# A minibinder against a DUF1845 domain-containing protein

The surface we are looking at belongs to a DUF1845 domain-containing protein. The binder covered the target's C-terminal helix out to the end of the chain, along with part of an earlier helix and a nearby loop.

Here is the target: MKAEITLNLRTREVYKLFERKISGDRLFIDVILHKMNIAIGQSRKPNPMALKMLSEMEQQLNSLTNAFASEIRRFEELLAKKKEFKGKQINFVMQFHPKIIVCNPLSIKLAELIEIYDQLIATLKLLRLAGCFETDQAYFIHMKQKQKLTNQSLSRIILG

And here is the starting design, a minibinder of 93 residues: SEETEKAFDETVAYFREKRPKIFREAMKGEYDSRFEVVLAIKARLKERLLKILVKFADEDDDDEDDEELNVSDEQLSEMRAEAAFLNSLLRSQ

Structure prediction before any mutation:
Amino acid sequence: MKAEITLNLRTREVYKLFERKISGDRLFIDVILHKMNIAIGQSRKPNPMALKMLSEMEQQLNSLTNAFASEIRRFEELLAKKKEFKGKQINFVMQFHPKIIVCNPLSIKLAELIEIYDQLIATLKLLRLAGCFETDQAYFIHMKQKQKLTNQSLSRIILG
Amino acid sequence: SEETEKAFDETVAYFREKRPKIFREAMKGEYDSRFEVVLAIKARLKERLLKILVKFADEDDDDEDDEELNVSDEQLSEMRAEAAFLNSLLRSQ
Repeated sequence: MKAEITLNLRTREVYKLFERKISGDRLFIDVILHKMNIAIGQSRKPNPMALKMLSEMEQQLNSLTNAFASEIRRFEELLAKKKEFKGKQINFVMQFHPKIIVCNPLSIKLAELIEIYDQLIATLKLLRLAGCFETDQAYFIHMKQKQKLTNQSLSRIILG
Repeated sequence: SEETEKAFDETVAYFREKRPKIFREAMKGEYDSRFEVVLAIKARLKERLLKILVKFADEDDDDEDDEELNVSDEQLSEMRAEAAFLNSLLRSQ
């Protein structure tokens, strides 16, 4: 079964995942989705290697999603203490609506991770606006760390 | 099987010549089989590939200053093909 999910992203930093190319002009996202399809297809002929690959992909996605969700809750608690934002709705000027072809449960988990990652980056931007970082360097360290963790997890999927 | 052991030996020889730094790091361990040796080589190759892929995504960070992470698209494609070959070889067990 093939379906399509349209994501609702607020940050350019996360949207860059959909613009990134890997060698040979192939989109990074398309390579990830292809590897997920291969792993799912191979698990229908069960052997230990195929099942291990599938489990590792799922664990990479779940672990990072849970870590990011936990950080979002912590950071939103910090934001809730700031008077500058009390009762105000902060809307991001830019909106991005990339599409993912979803044909298996892993591709749905990928879409969930990307939306949670975007929510975390958006939350970091709000913390910066609220003056919650001692320096801009501290803010950029957080941003780089989340980018690196995400790229590491997704690259592990590509590398099999 | 004799054919499997020969394929592993040829693979080890290939990486000893082609990827000496990866090979040297892999050989620091102790292994009970050729399978484990090839598995160790794969682990080091994938570790290096992971760093390369993360570096390509990070426009602002040349963090390790590791010259081995500065590879062309052709070199990256070759390393990914090597990793795919190792996956296939190990899966045949």

All the structures were computed, and every effect on binding is an estimate that no experiment has checked. Each round made a change to the best design so far, which I'll call the parent.

## Along the target's C-terminal helix

We begin with Leu50Val, in the binder's third helix, where leucine lay against target Gln152, Ser155, Arg156 and Leu159. With this change, the modelled complex seemed far more tightly bound, and it became the parent. Valine kept all those neighbours except Leu159. Elsewhere, binder Phe35, Lys46 and Asn87 gained contact with target Met49, Arg156 and Met53, respectively, while binder Ala57 left target Asn151. The shorter side chain may have let the whole binder settle more snugly.

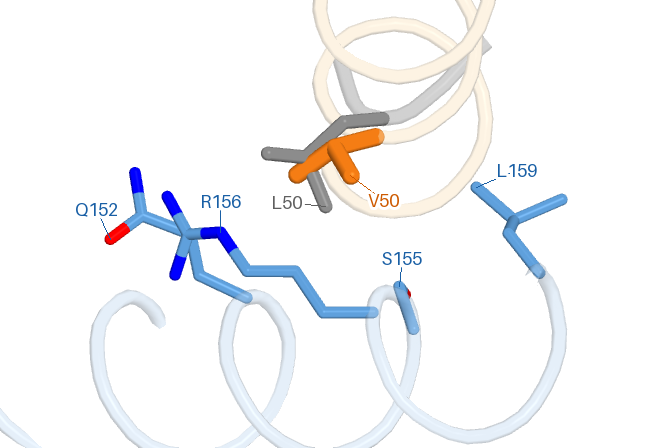
Leu50Val, with the old side chain in gray, the new one in orange, and target Gln152, Ser155, Arg156 and Leu159 in blue. Each close-up shows one of several predicted models, with close polar atoms joined by dashes; the description keeps to bonds found in a majority of the models.

Round two was Ala83Ile, in the binder's fourth helix, where alanine had no lasting contact with the target. The predicted effect on affinity was beneficial, and the change was carried forward. Isoleucine reached target Leu159, while binder Lys42 and Lys46 gained hydrogen bonds to the backbone of target Gly160 and Arg156, respectively. The larger hydrophobic group probably filled space that alanine had left open.

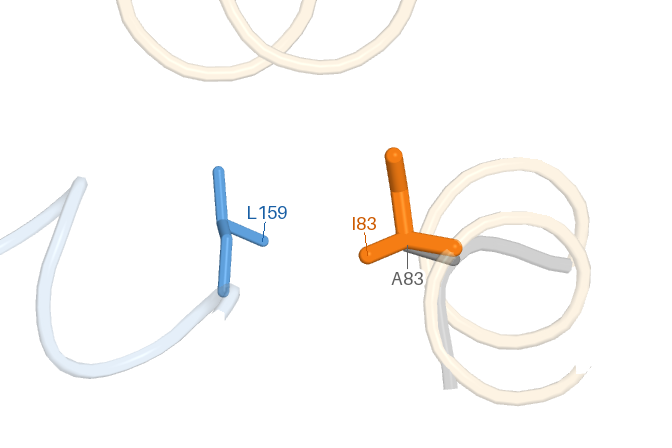
Ala83Ile, shown with target Leu159.

Next came Asp58Tyr, in a binder loop, where aspartate only grazed target Lys144 and Gln147. The binder was expected to bind about as tightly as before, so the parent stayed. Tyrosine did rest against target Gln147 and Asn151, which reminds us that added contact need not improve a prediction.

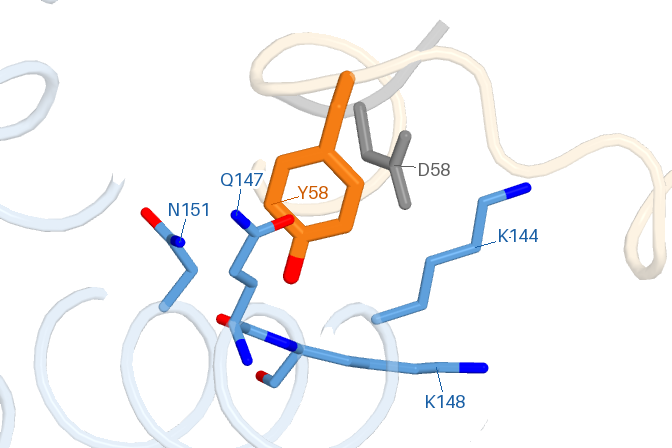
Asp58Tyr, shown with target Lys144, Gln147, Lys148 and Asn151.

## Around target Met49

Round four made Leu90Phe, at a fourth-helix leucine that touched target Met49. The modelled complex seemed more loosely bound, and leucine was retained. Phenylalanine touched the same methionine, so the contacts don't explain the loss. Perhaps the rigid ring fitted less comfortably.

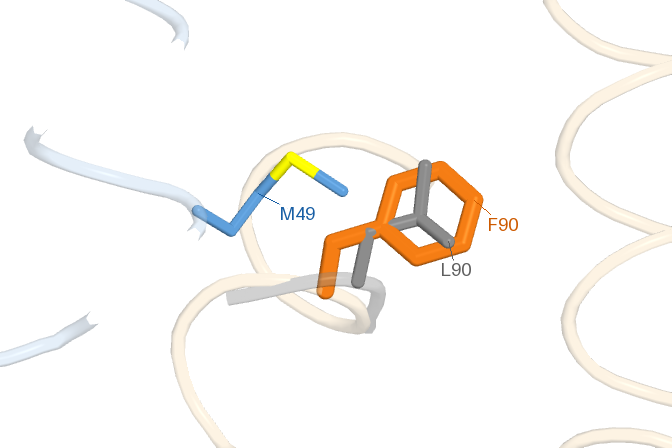
Leu90Phe, shown with target Met49.

In the binder's third helix, Leu39Phe replaced a leucine that just brushed target Met49. The computed effect on affinity was strongly detrimental, and the change was dropped. The ring met target Met49 and Lys52, binder Phe35 reached target Pro48 and Lys52, and binder Glu36 formed a salt bridge with that lysine. But farther along the helix, binder Leu53 lost its backbone hydrogen bond to target Arg20 and its packing against Ile22 and Ser155. Accommodating the ring may have levered that stretch away from the target.

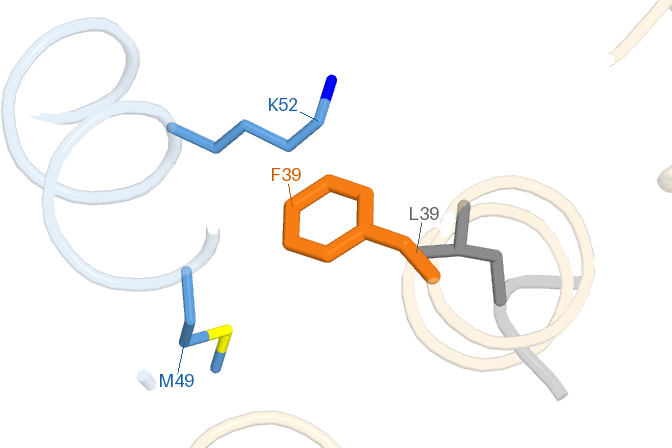
Leu39Phe, shown with target Met49 and Lys52.

Round six tried Leu39Met on that same lightly engaged leucine. With methionine, the binder was expected to bind about as tightly as the parent, which was kept. The new side chain lay against target Met49, and binder Leu53 held its contacts. A flexible chain could plausibly adapt where a ring could not.

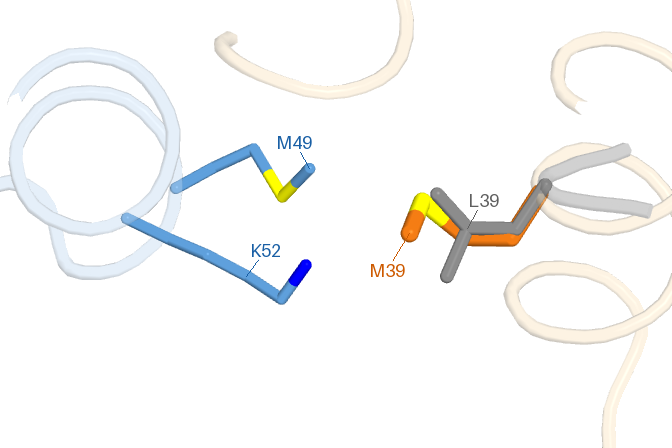
Leu39Met, shown with target Met49 and Lys52.

One helical turn earlier, Phe35Ile replaced a binder ring that rested on target Met49. The modelled complex seemed about as tightly bound, and the parent stood. Isoleucine hardly reached Met49, while binder Leu90 picked up target Met53. Either the ring contributed little or the new contact made up for it.

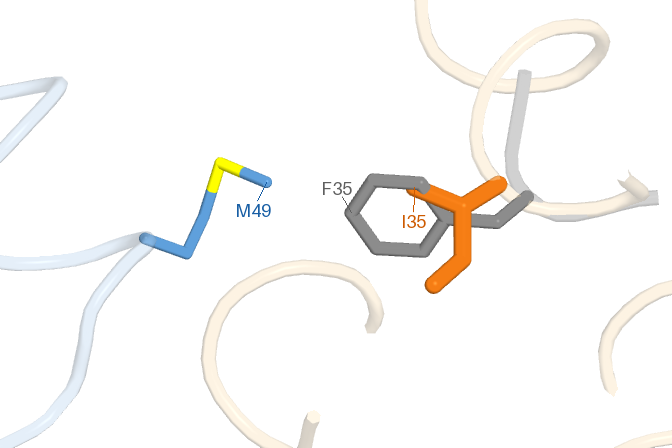
Phe35Ile, shown with target Met49.

## The binder's acidic loop and the helices on either side

Round eight was Glu64Val, at a binder loop position with no regular partner on the target. Essentially no effect on affinity was expected, and the change was left behind. Valine found no partner either. Binder Asp62 gained a salt bridge with target Lys144, without evident benefit.

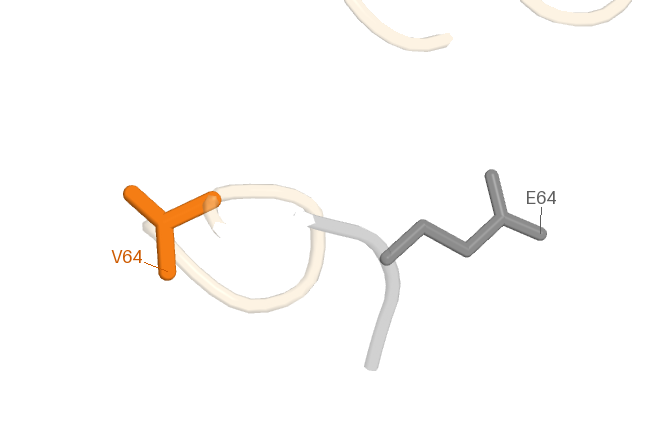
Glu64Val, with the old binder laid onto the new pose and no target residue close enough to draw.

Arg91Gln takes us near the end of the binder's fourth helix. Arginine lay against target Gln42 and Met53 and had a backbone hydrogen bond with Asn47. With glutamine, the binder was expected to bind about as tightly, so arginine stayed. Glutamine hydrogen-bonded to target Gln42 and touched Met49 and Met53, apparently an even trade between polar side chains.

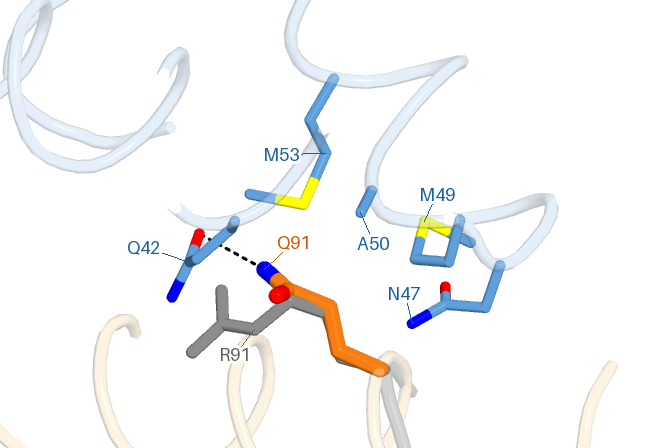
Arg91Gln, shown with target Gln42, Asn47, Met49, Ala50 and Met53.

Round ten made Lys46Tyr in the binder's third helix. This lysine hydrogen-bonded to the backbone of target Arg156 and Gly160 and lay along Arg156 and Leu159. The complex was predicted to be far more loosely bound, and the parent was kept. The variant could not be placed reliably on the target, so we can't read its contacts, though losing the lysine's hydrogen bonds is a plausible cause.

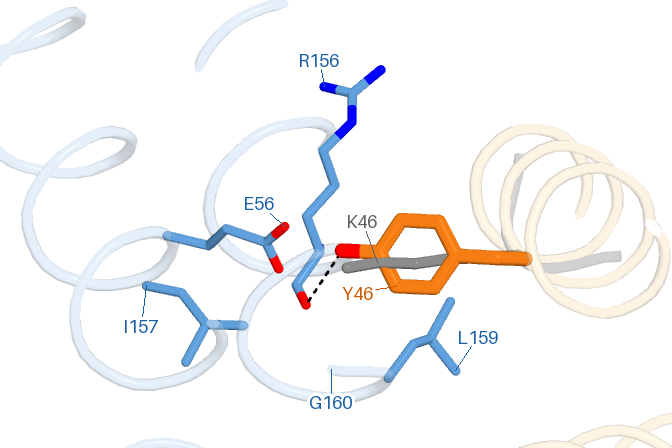
Lys46Tyr, shown with target Glu56, Arg156, Ile157, Leu159 and Gly160.

Back in the binder's loop, Asp60Trp replaced an aspartate that touched target Lys144. No appreciable effect on affinity was predicted, and aspartate remained. Yet tryptophan spread across target Phe140, Met143 and Lys144 and hydrogen-bonded to Gln147. The cost of holding a mobile loop still may have cancelled the gain.

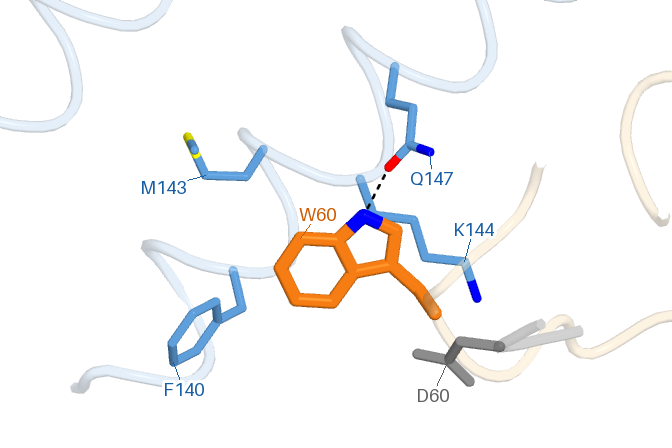
Asp60Trp, shown with target Phe140, Met143, Lys144 and Gln147.

Round twelve, Arg91Leu, returned to the binder arginine that contacted target Gln42, Asn47 and Met53. With leucine, the binder was expected to bind more tightly, and this variant became the parent. Leucine kept the backbone hydrogen bond with target Asn47, gave up Gln42, and nestled against Met49, Ala50 and Met53. That nonpolar patch probably suited a hydrocarbon side chain, which would explain why polar glutamine had reached the same methionines to no advantage.

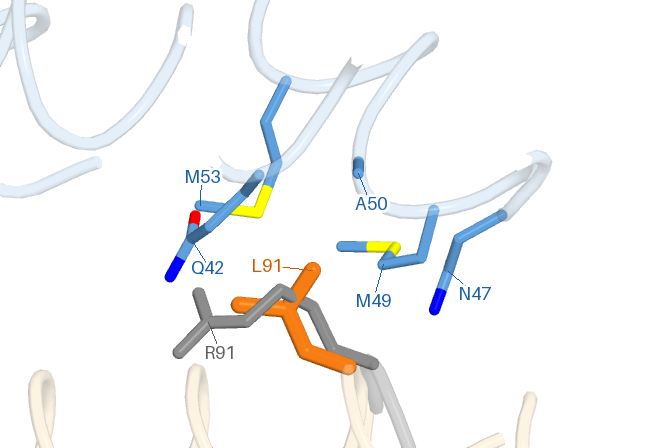
Arg91Leu, shown with target Gln42, Asn47, Met49, Ala50 and Met53.

Lys46Tyr was then made in this new parent, whose lysine still bonded to the backbone of target Arg156 and Gly160 and lay along Arg156 and Leu159. The modelled complex seemed far more loosely bound, and lysine stayed. This time we can read the contacts: tyrosine preserved the packing and the bond to Arg156, but not the bond to Gly160. Binder Lys42 lost its own bond to Gly160, binder Leu39 left target Met49, and binder Val50 exchanged target Gln152 for Leu159. Gly160 ends the target chain, so its terminal carboxylate may favor a positively charged partner.

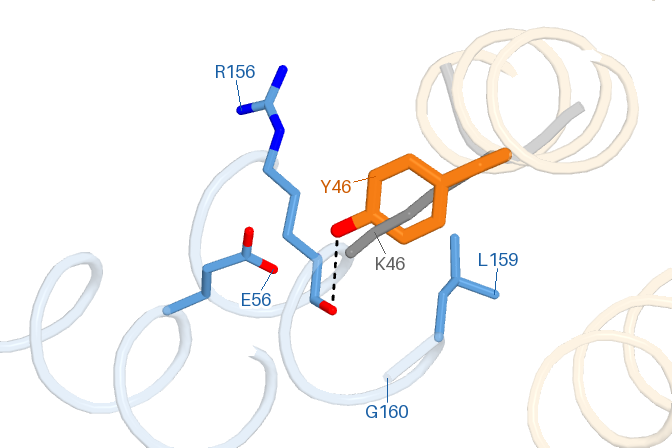
Lys46Tyr, shown with target Glu56, Arg156, Leu159 and Gly160.

Round fourteen was Asp61His, at a binder loop aspartate that formed a salt bridge with target Lys144. The expected effect on affinity was negligible, and the parent was unchanged. Histidine made no persistent target contact, suggesting that the bridge had been worth little, as is common for charge pairs exposed to water.

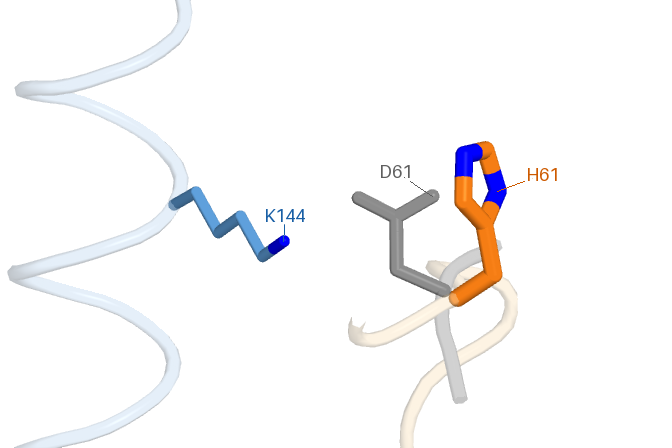
Asp61His, shown with target Lys144.

Then came Lys46Leu, replacing the binder lysine that engaged target Arg156, Leu159 and Gly160. With leucine, the binder was expected to bind much less tightly, and the change was set aside. Leucine touched target Leu159 and Gly160, but its side chain could offer no hydrogen bond. Binder Lys42 again lost its bond to Gly160, binder Leu49 left Leu159, and binder Arg80 moved from target Ile22 to Leu159. As with tyrosine, packing apparently could not replace the charged amine.

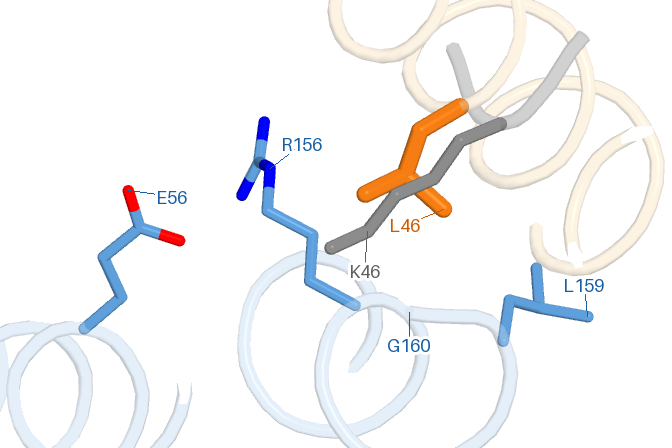
Lys46Leu, shown with target Glu56, Arg156, Leu159 and Gly160.

## The interface as a whole

The best design of the series was Leu50Val + Ala83Ile + Arg91Leu. It was predicted to bind far more tightly than the start, and its interface was modelled with confidence.

Here is its sequence: SEETEKAFDETVAYFREKRPKIFREAMKGEYDSRFEVVLAIKARLKERLVKILVKFADEDDDDEDDEELNVSDEQLSEMRAEIAFLNSLLLSQ

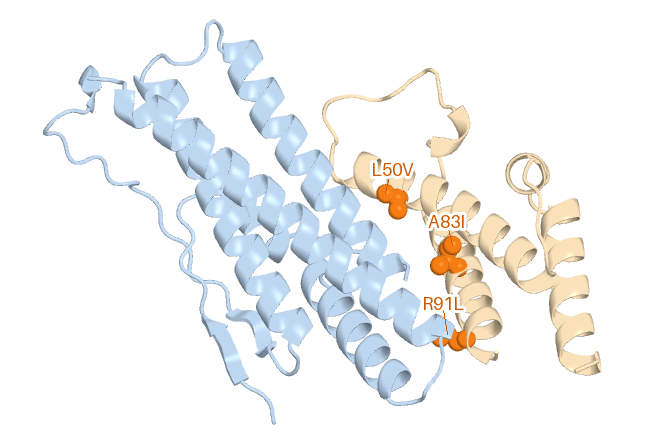
The whole final complex, with the target in pale blue, the binder in pale orange, and the side chains of binder Val50, Ile83 and Leu91 as orange spheres.

So what does this target want from a binder? The predictions favored hydrophobic side chains sized to their sites: a compact valine at binder position 50 against the target's C-terminal helix, isoleucine at 83 on target Leu159, and leucine at 91 on target Met49, Ala50 and Met53. They strongly favored lysine at binder position 46, bonding to the backbone at the target's chain end. Binder Lys42 and Leu53 were never changed, but their lost contacts in poorer variants suggested that they mattered too.

The changes to avoid were tyrosine or leucine at binder position 46 and phenylalanine at 90 or, especially, 39, where aliphatic chains fared better. In the binder's acidic loop, neither added aromatic contact nor a lost salt bridge made much predicted difference. The models favored a close nonpolar fit along the binder's helices, with the lysines' hydrogen bonds to the target's C-terminus left intact.